# A helical minibinder against dihydrodipicolinate reductase

The target, dihydrodipicolinate reductase from Rhodobacterales: MSRLFKTLSLSAAVFGLLATSALAEGFQRVEDEANFVKLVKDRDLKRFGIRLQVSDSGQIVGRAFGQDVTGKWDWQNGFFCRDLYLSGKALDPDNCQLVEVRGNTVRFTSDMGRGDSAALRIE

The starting binder, 69 residues long: MDVEILIKFLIEKYKDYGEDEVEKIFDEAFKEIKLSLKPLNIPFSEEEEAKMYKELKEALREFYKKKSA

The two are predicted to dock like this:
Amino acid sequence: MSRLFKTLSLSAAVFGLLATSALAEGFQRVEDEANFVKLVKDRDLKRFGIRLQVSDSGQIVGRAFGQDVTGKWDWQNGFFCRDLYLSGKALDPDNCQLVEVRGNTVRFTSDMGRGDSAALRIE
Amino acid sequence: MDVEILIKFLIEKYKDYGEDEVEKIFDEAFKEIKLSLKPLNIPFSEEEEAKMYKELKEALREFYKKKSA
Repeated sequence: MSRLFKTLSLSAAVFGLLATSALAEGFQRVEDEANFVKLVKDRDLKRFGIRLQVSDSGQIVGRAFGQDVTGKWDWQNGFFCRDLYLSGKALDPDNCQLVEVRGNTVRFTSDMGRGDSAALRIE
Repeated sequence: MDVEILIKFLIEKYKDYGEDEVEKIFDEAFKEIKLSLKPLNIPFSEEEEAKMYKELKEALREFYKKKSA
């Protein structure tokens, strides 16, 4: 193997492997409201202590740690914007969240992707 | 979030587990509680976190003492 060939092959191989791995294992953004609705309609979104349903009518219902969850949502500029209530008490009103999916897992990231993330299983 | 809500939840979730099993998984369960509070945007200080940890752990231990008595 020539010195030139070895140098070029190493750089190209490393770059290509990193790109391929990221696409195969990563979350992908859900930018379109219709695709979001297809993903969650008539299914439960679950994680430890939480079960939610997000309807196509703009409603959120469920339970968190044995307490009733209610809320409303709409899709704004590629973000999931929602108001939540826990046992009737307002939580973080009007938070717009980045939505991403990987297989049967949806991830919501607060503050349009700048805040904390939580992943819920779609069932 | 009132710690008593979380206590009731954990007792109901783990009531059919063995005490030694719950003791092994408690730190992971507490981590999951903290992660589940994030999508609800329920903030808690380091002091509140320590209080939640201690009170949840003590409540589970008391449950198993009563159950085995």

The site consists of strands and loops. Target loops present the aromatic F48 and F65, while the strands carry nonpolar I50, A118 and L120 among charged R47, R82 and D116. The binder meets this surface mainly with its first two helices.

All structures and outcomes here are computed predictions about the interface, not measurements. Each mutant is made from, and compared with, the best design so far, called the working design.

## 1. L6->M + E32->W

Binder L6, in helix 1, rests on target F65. E32, in helix 2, forms a salt bridge with target R47 and touches F48. Seemingly, the mutant's predicted affinity is far lower than the starting design's. No reliable bound arrangement emerges. Losing the charge pair may contribute, but the two changes cannot be separated.

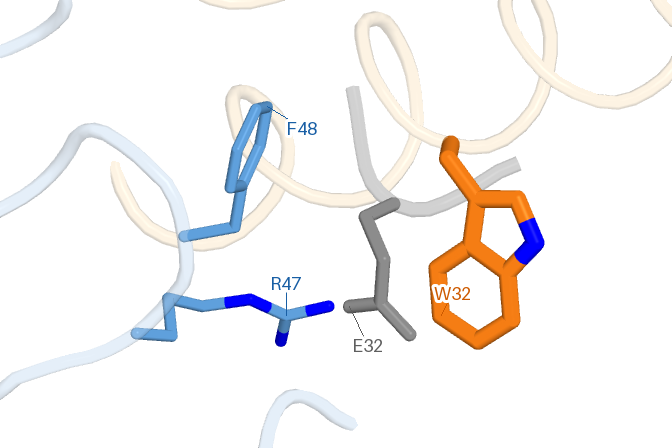
E32->W beside target R47 and F48, with the old side chain gray, the new one orange and target residues blue. Only one of the repeated predictions is pictured each time, with dashes for its possible hydrogen bonds; a bond that most other predictions lack is treated as absent in the text.

## 2. K13->I

K13, in helix 1, lies against target F48. In simulations of the complex, the mutant is predicted to bind far less favorably than the working design. I13 still meets F48, but binder L10 leaves that ring and binder K38 leaves target D116. A branched side chain here may disturb how both helices sit.

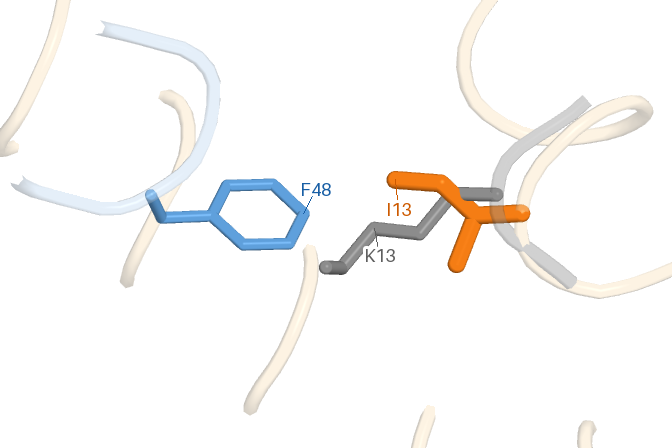
K13->I beside target F48.

## 3. D20->E + N41->G

D20, in helix 2, has no lasting target contact, while loop residue N41 hydrogen-bonds to target D92 and S110. Probably, these changes leave the modelled binder holding the target more tightly, and both are carried forward. E20 stays off the interface, and G41 only grazes target R82 and D92. Glycine's backbone freedom might outweigh the lost hydrogen bonds, although neither change is tested alone.

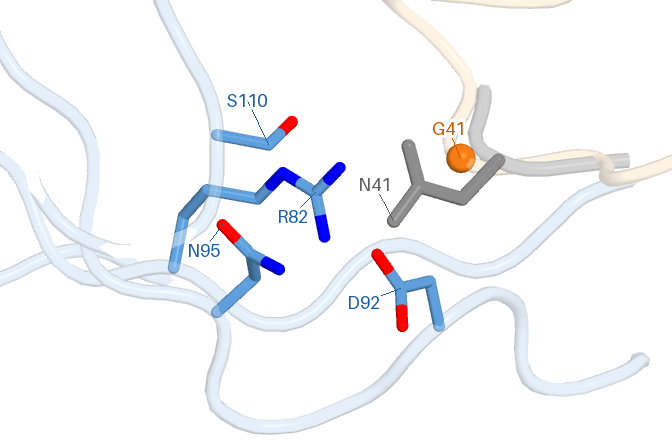
N41->G with target R82, D92, N95 and S110.

## 4. L6->A

L6 sets its hydrophobic side chain against target F65. Predicted affinity appears far lower than the working design's, and the mutant cannot be placed on the target with confidence. Alanine is presumably too short to cover the ring, which suggests that leucine's bulk helps anchor helix 1.

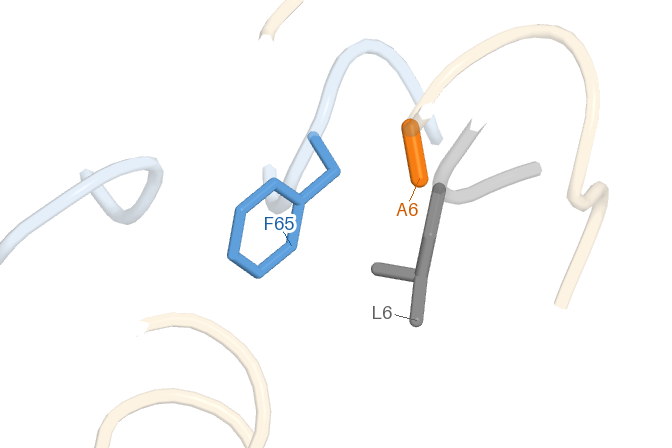
L6->A beside target F65.

## 5. E32->R

E32 pairs with target R47 and lies against F48. In simulations, the mutant's computed binding is far less favorable than the working design's. Its bound position is uncertain. Arginine would turn attraction to R47 into repulsion, and both replacements tried here remove the acid, consistent with an important salt bridge.

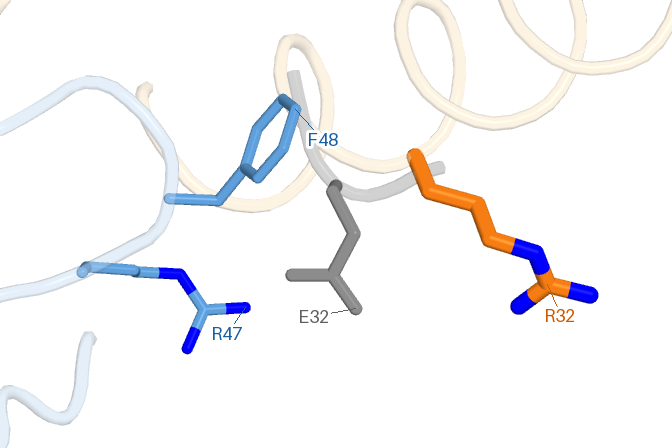
E32->R beside target R47 and F48.

## 6. K38->I

K38, in helix 2, touches target D116 without forming a salt bridge. This change probably tightens predicted binding, and it joins the working design. I38 keeps the D116 contact and adds target A118. A compact hydrophobic group seems to fit this strand better than flexible lysine, despite the nearby acid.

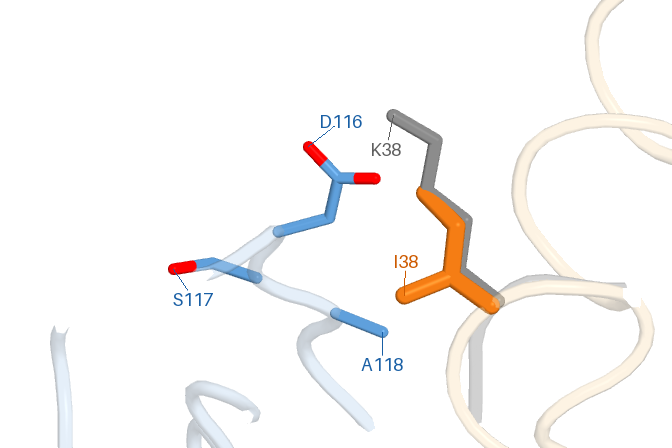
K38->I with target D116, S117 and A118.

## 7. F9->W + I33->V

F9, in helix 1, covers target F48, G49 and F65, and I33, in helix 2, meets both rings. Seemingly, predicted affinity is about the same, so the working design stands. Both new residues keep those partners, although binder M1 and L40 lose target F65. The aromatic patch may tolerate these related side chains, or their effects may cancel.

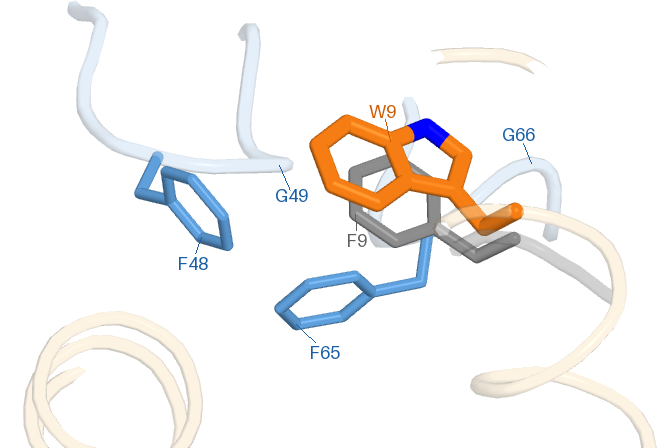
F9->W with target F48, G49, F65 and G66.

## 8. Y14->I

Y14, in helix 1, only brushes target F48. In simulations, the mutant is predicted to bind less favorably than the working design. I14 makes no persistent target contact, and binder K13 loses F48. The tyrosine may therefore serve mainly to position its neighbour.

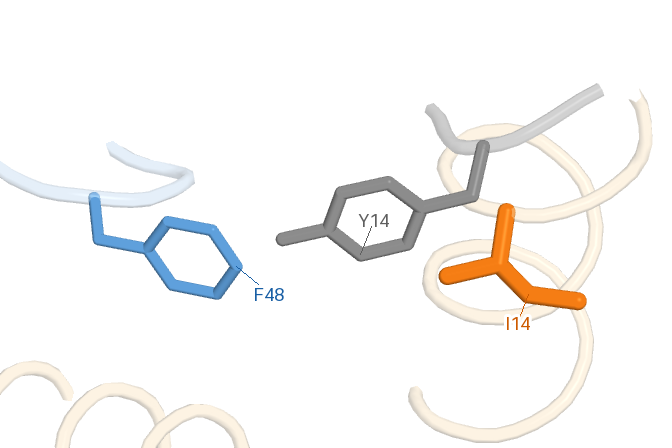
Y14->I near target F48.

## 9. F9->Y + L35->P

F9 sits on the target's aromatic patch, while L35, in helix 2, skims target R47 and A118. Probably, the pair leaves the modelled binder bound far less tightly. Y9 keeps the same partners and P35 meets R47, but binder I33 and L40 lose target F65, and binder S36 loses its hydrogen bond to R47. Proline, lacking a backbone NH, plausibly distorts helix 2, though the tyrosine may also contribute.

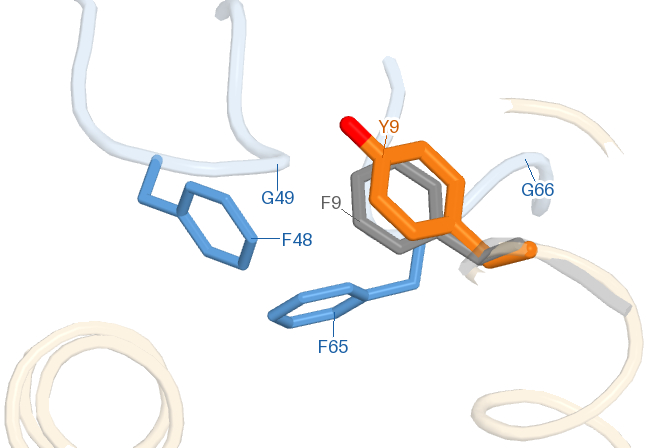
F9->Y with target F48, G49, F65 and G66.

## 10. K8->N

K8, in helix 1, has no regular partner on the target. The mutant's predicted affinity seems about equal to the working design's, and the change is not kept. N8 also stays clear of the target, which likely explains the tolerance.

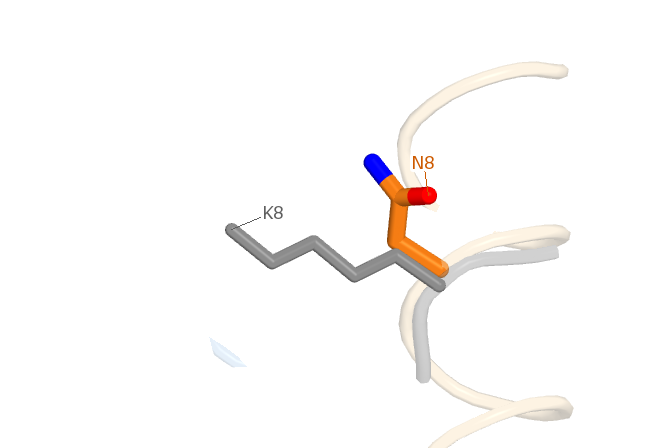
K8->N, with no target residue near enough to draw.

## 11. A29->G

A29, in helix 2, makes marginal contact with target F48. In the modelled complex, the mutant is predicted to bind less favorably than the working design. G29 touches F48 just as lightly, so contacts do not explain the loss. Glycine may instead loosen the helix.

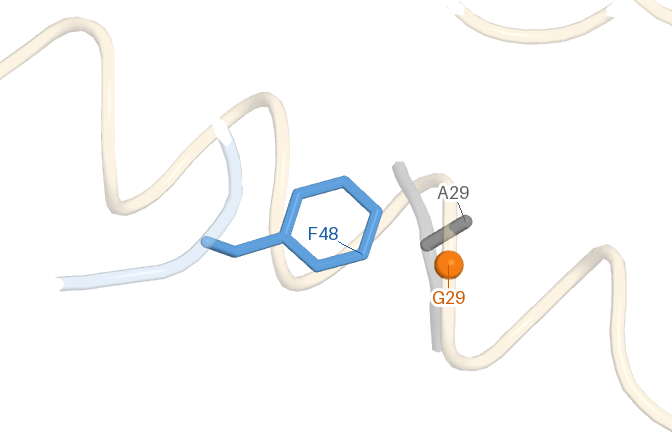
A29->G near target F48.

## 12. L35->W + I38->Y

L35 lies at the fringe of target R47 and A118, and I38 rests on target D116 and A118. These changes probably leave predicted binding far weaker. Both new rings touch D116, and neither reaches A118. Together they may be too bulky to let the helix settle against the strand.

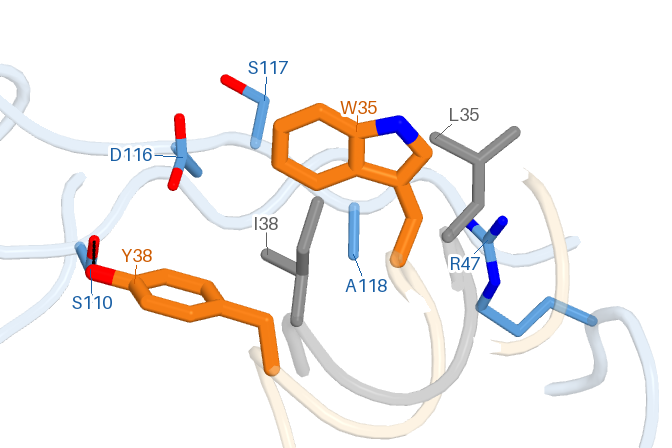
L35->W + I38->Y with target R47, S110, D116, S117 and A118.

## 13. L35->Q + P39->I

L35 grazes target R47 and A118. P39, late in helix 2, contacts target A118 and L120, and its backbone hydrogen-bonds to target R82. Seemingly, the mutant's predicted affinity is higher, and it becomes the working design.

Q35 lies against R47, while I39 keeps proline's contacts and adds target R47 and I50. Binder I33 gives up target F65, and binder S36 gives up R47, including their hydrogen bond. Fuller hydrophobic packing and a more regular helix may outweigh these losses, but the gain belongs to the pair.

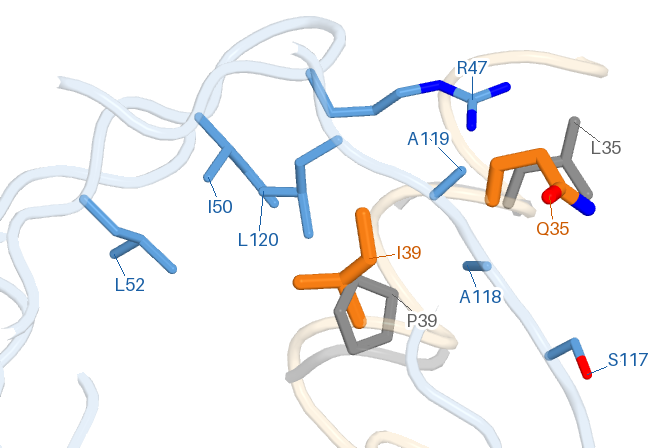
L35->Q + P39->I with target residues including R47, I50, A118 and L120.

## 14. Q35->D

Q35 rests against target R47. In simulations, the mutant's computed binding is less favorable than the working design's. D35 forms a salt bridge with R47 and touches target A118, but binder K31 now brings its positive charge near R47. Binder M1, I5 and F9 also lose target L86, Q67 and G49, respectively. Repulsion and a shifted helix 1 may cost more than the new bridge provides.

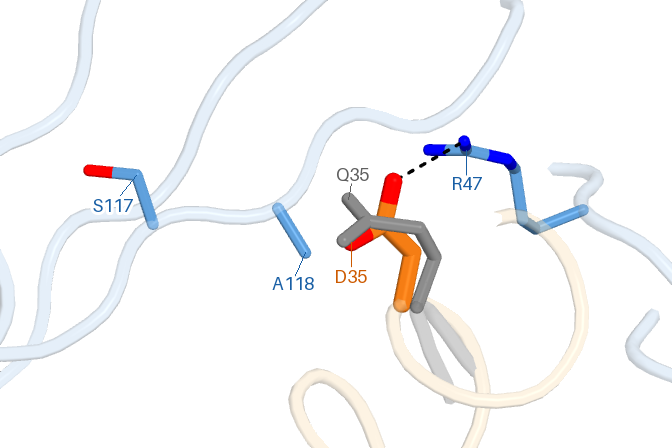
Q35->D with target R47, S117 and A118.

## 15. I33->F

In the working design, I33 contacts target F48. Probably, this change leaves the modelled binder holding far less tightly. F33 reaches both target F48 and F65, while binder M1 loses target L86. These contacts hardly account for so large a drop, though the ring may crowd its neighbours.

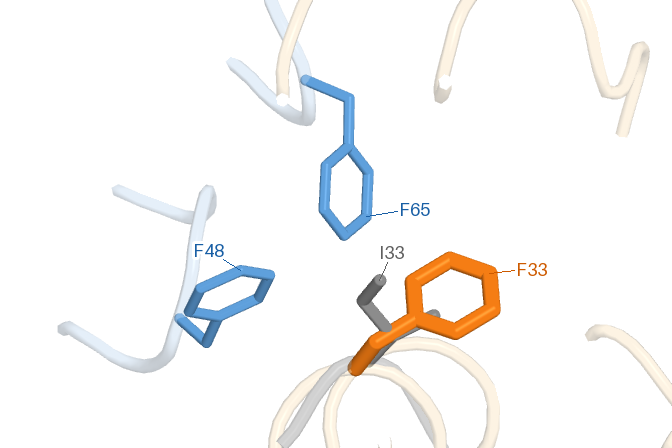
I33->F beside target F48 and F65.

## 16. I39->R + G41->W

I39 contacts target R47, I50, A118 and L120 and hydrogen-bonds to R82 through its backbone. G41 skims target R82 and D92. Predicted affinity appears far lower than the working design's.

R39 keeps the nonpolar partners and adds target F108, but loses the hydrogen bond and puts a like charge near R82. W41 meets target D92 and S110. Binder I33 and S36 recover target F65 and R47, whereas binder I38 and L40 lose target A118 and F65. Charge in a hydrophobic patch and bulk in the loop are both plausible causes.

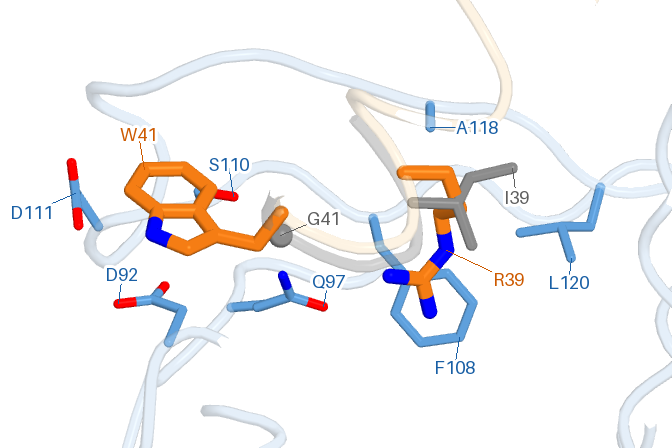
I39->R + G41->W with target residues including D92, F108, S110, A118 and L120.

## 17. I42->V

I42, in the loop after helix 2, leans on target L91. In simulations, the mutant is predicted to bind about as favorably as the working design, which is retained. The shorter V42 scarcely reaches L91, suggesting that this peripheral contact contributes little.

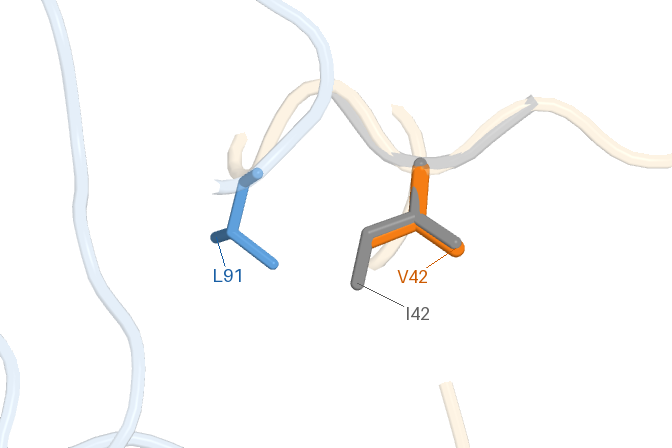
I42->V beside target L91.

## What the target wants

The best design combines D20->E + L35->Q + K38->I + P39->I + N41->G. It is predicted to bind far better than the start, through a confidently modelled interface.

Its sequence: MDVEILIKFLIEKYKDYGEEEVEKIFDEAFKEIKQSLIILGIPFSEEEEAKMYKELKEALREFYKKKSA

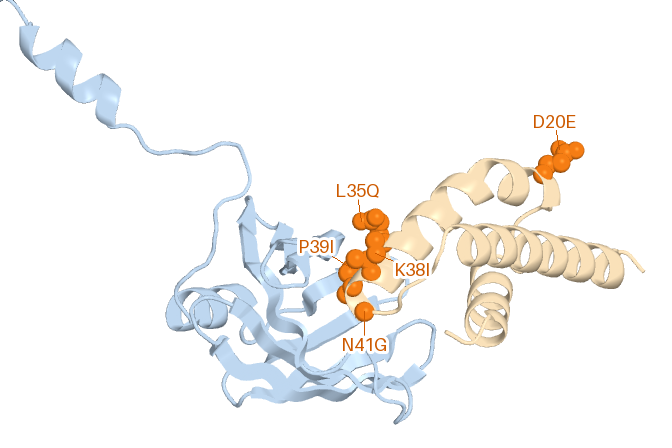
The final complex, with the target pale blue, the binder pale orange and the changed side chains as orange spheres.

The predictions favor close packing over target F48 and F65, with binder leucine at 6, an aromatic ring at 9, lysine at 13 and a modest aliphatic group at 33. They favor an acid at binder position 32, facing target R47. Binder Y14 and A29 appear to support this surface indirectly.

On the target's strands, the preferred arrangement places binder I38 against A118 and binder I39 across I50, A118 and L120, with neutral glutamine at 35 and glycine at 41. The evidence for the gains at 35, 39 and 41 comes only from paired changes. Binder positions 8 and 42 tolerate the substitutions tried.

The predictions disfavor arginine at 32, phenylalanine at 33, aspartate at 35 and glycine at 29. Paired changes also caution against proline at 35, large rings at 35 and 38, and arginine at 39 with tryptophan at 41. An added contact, even a salt bridge, does not ensure tighter predicted binding.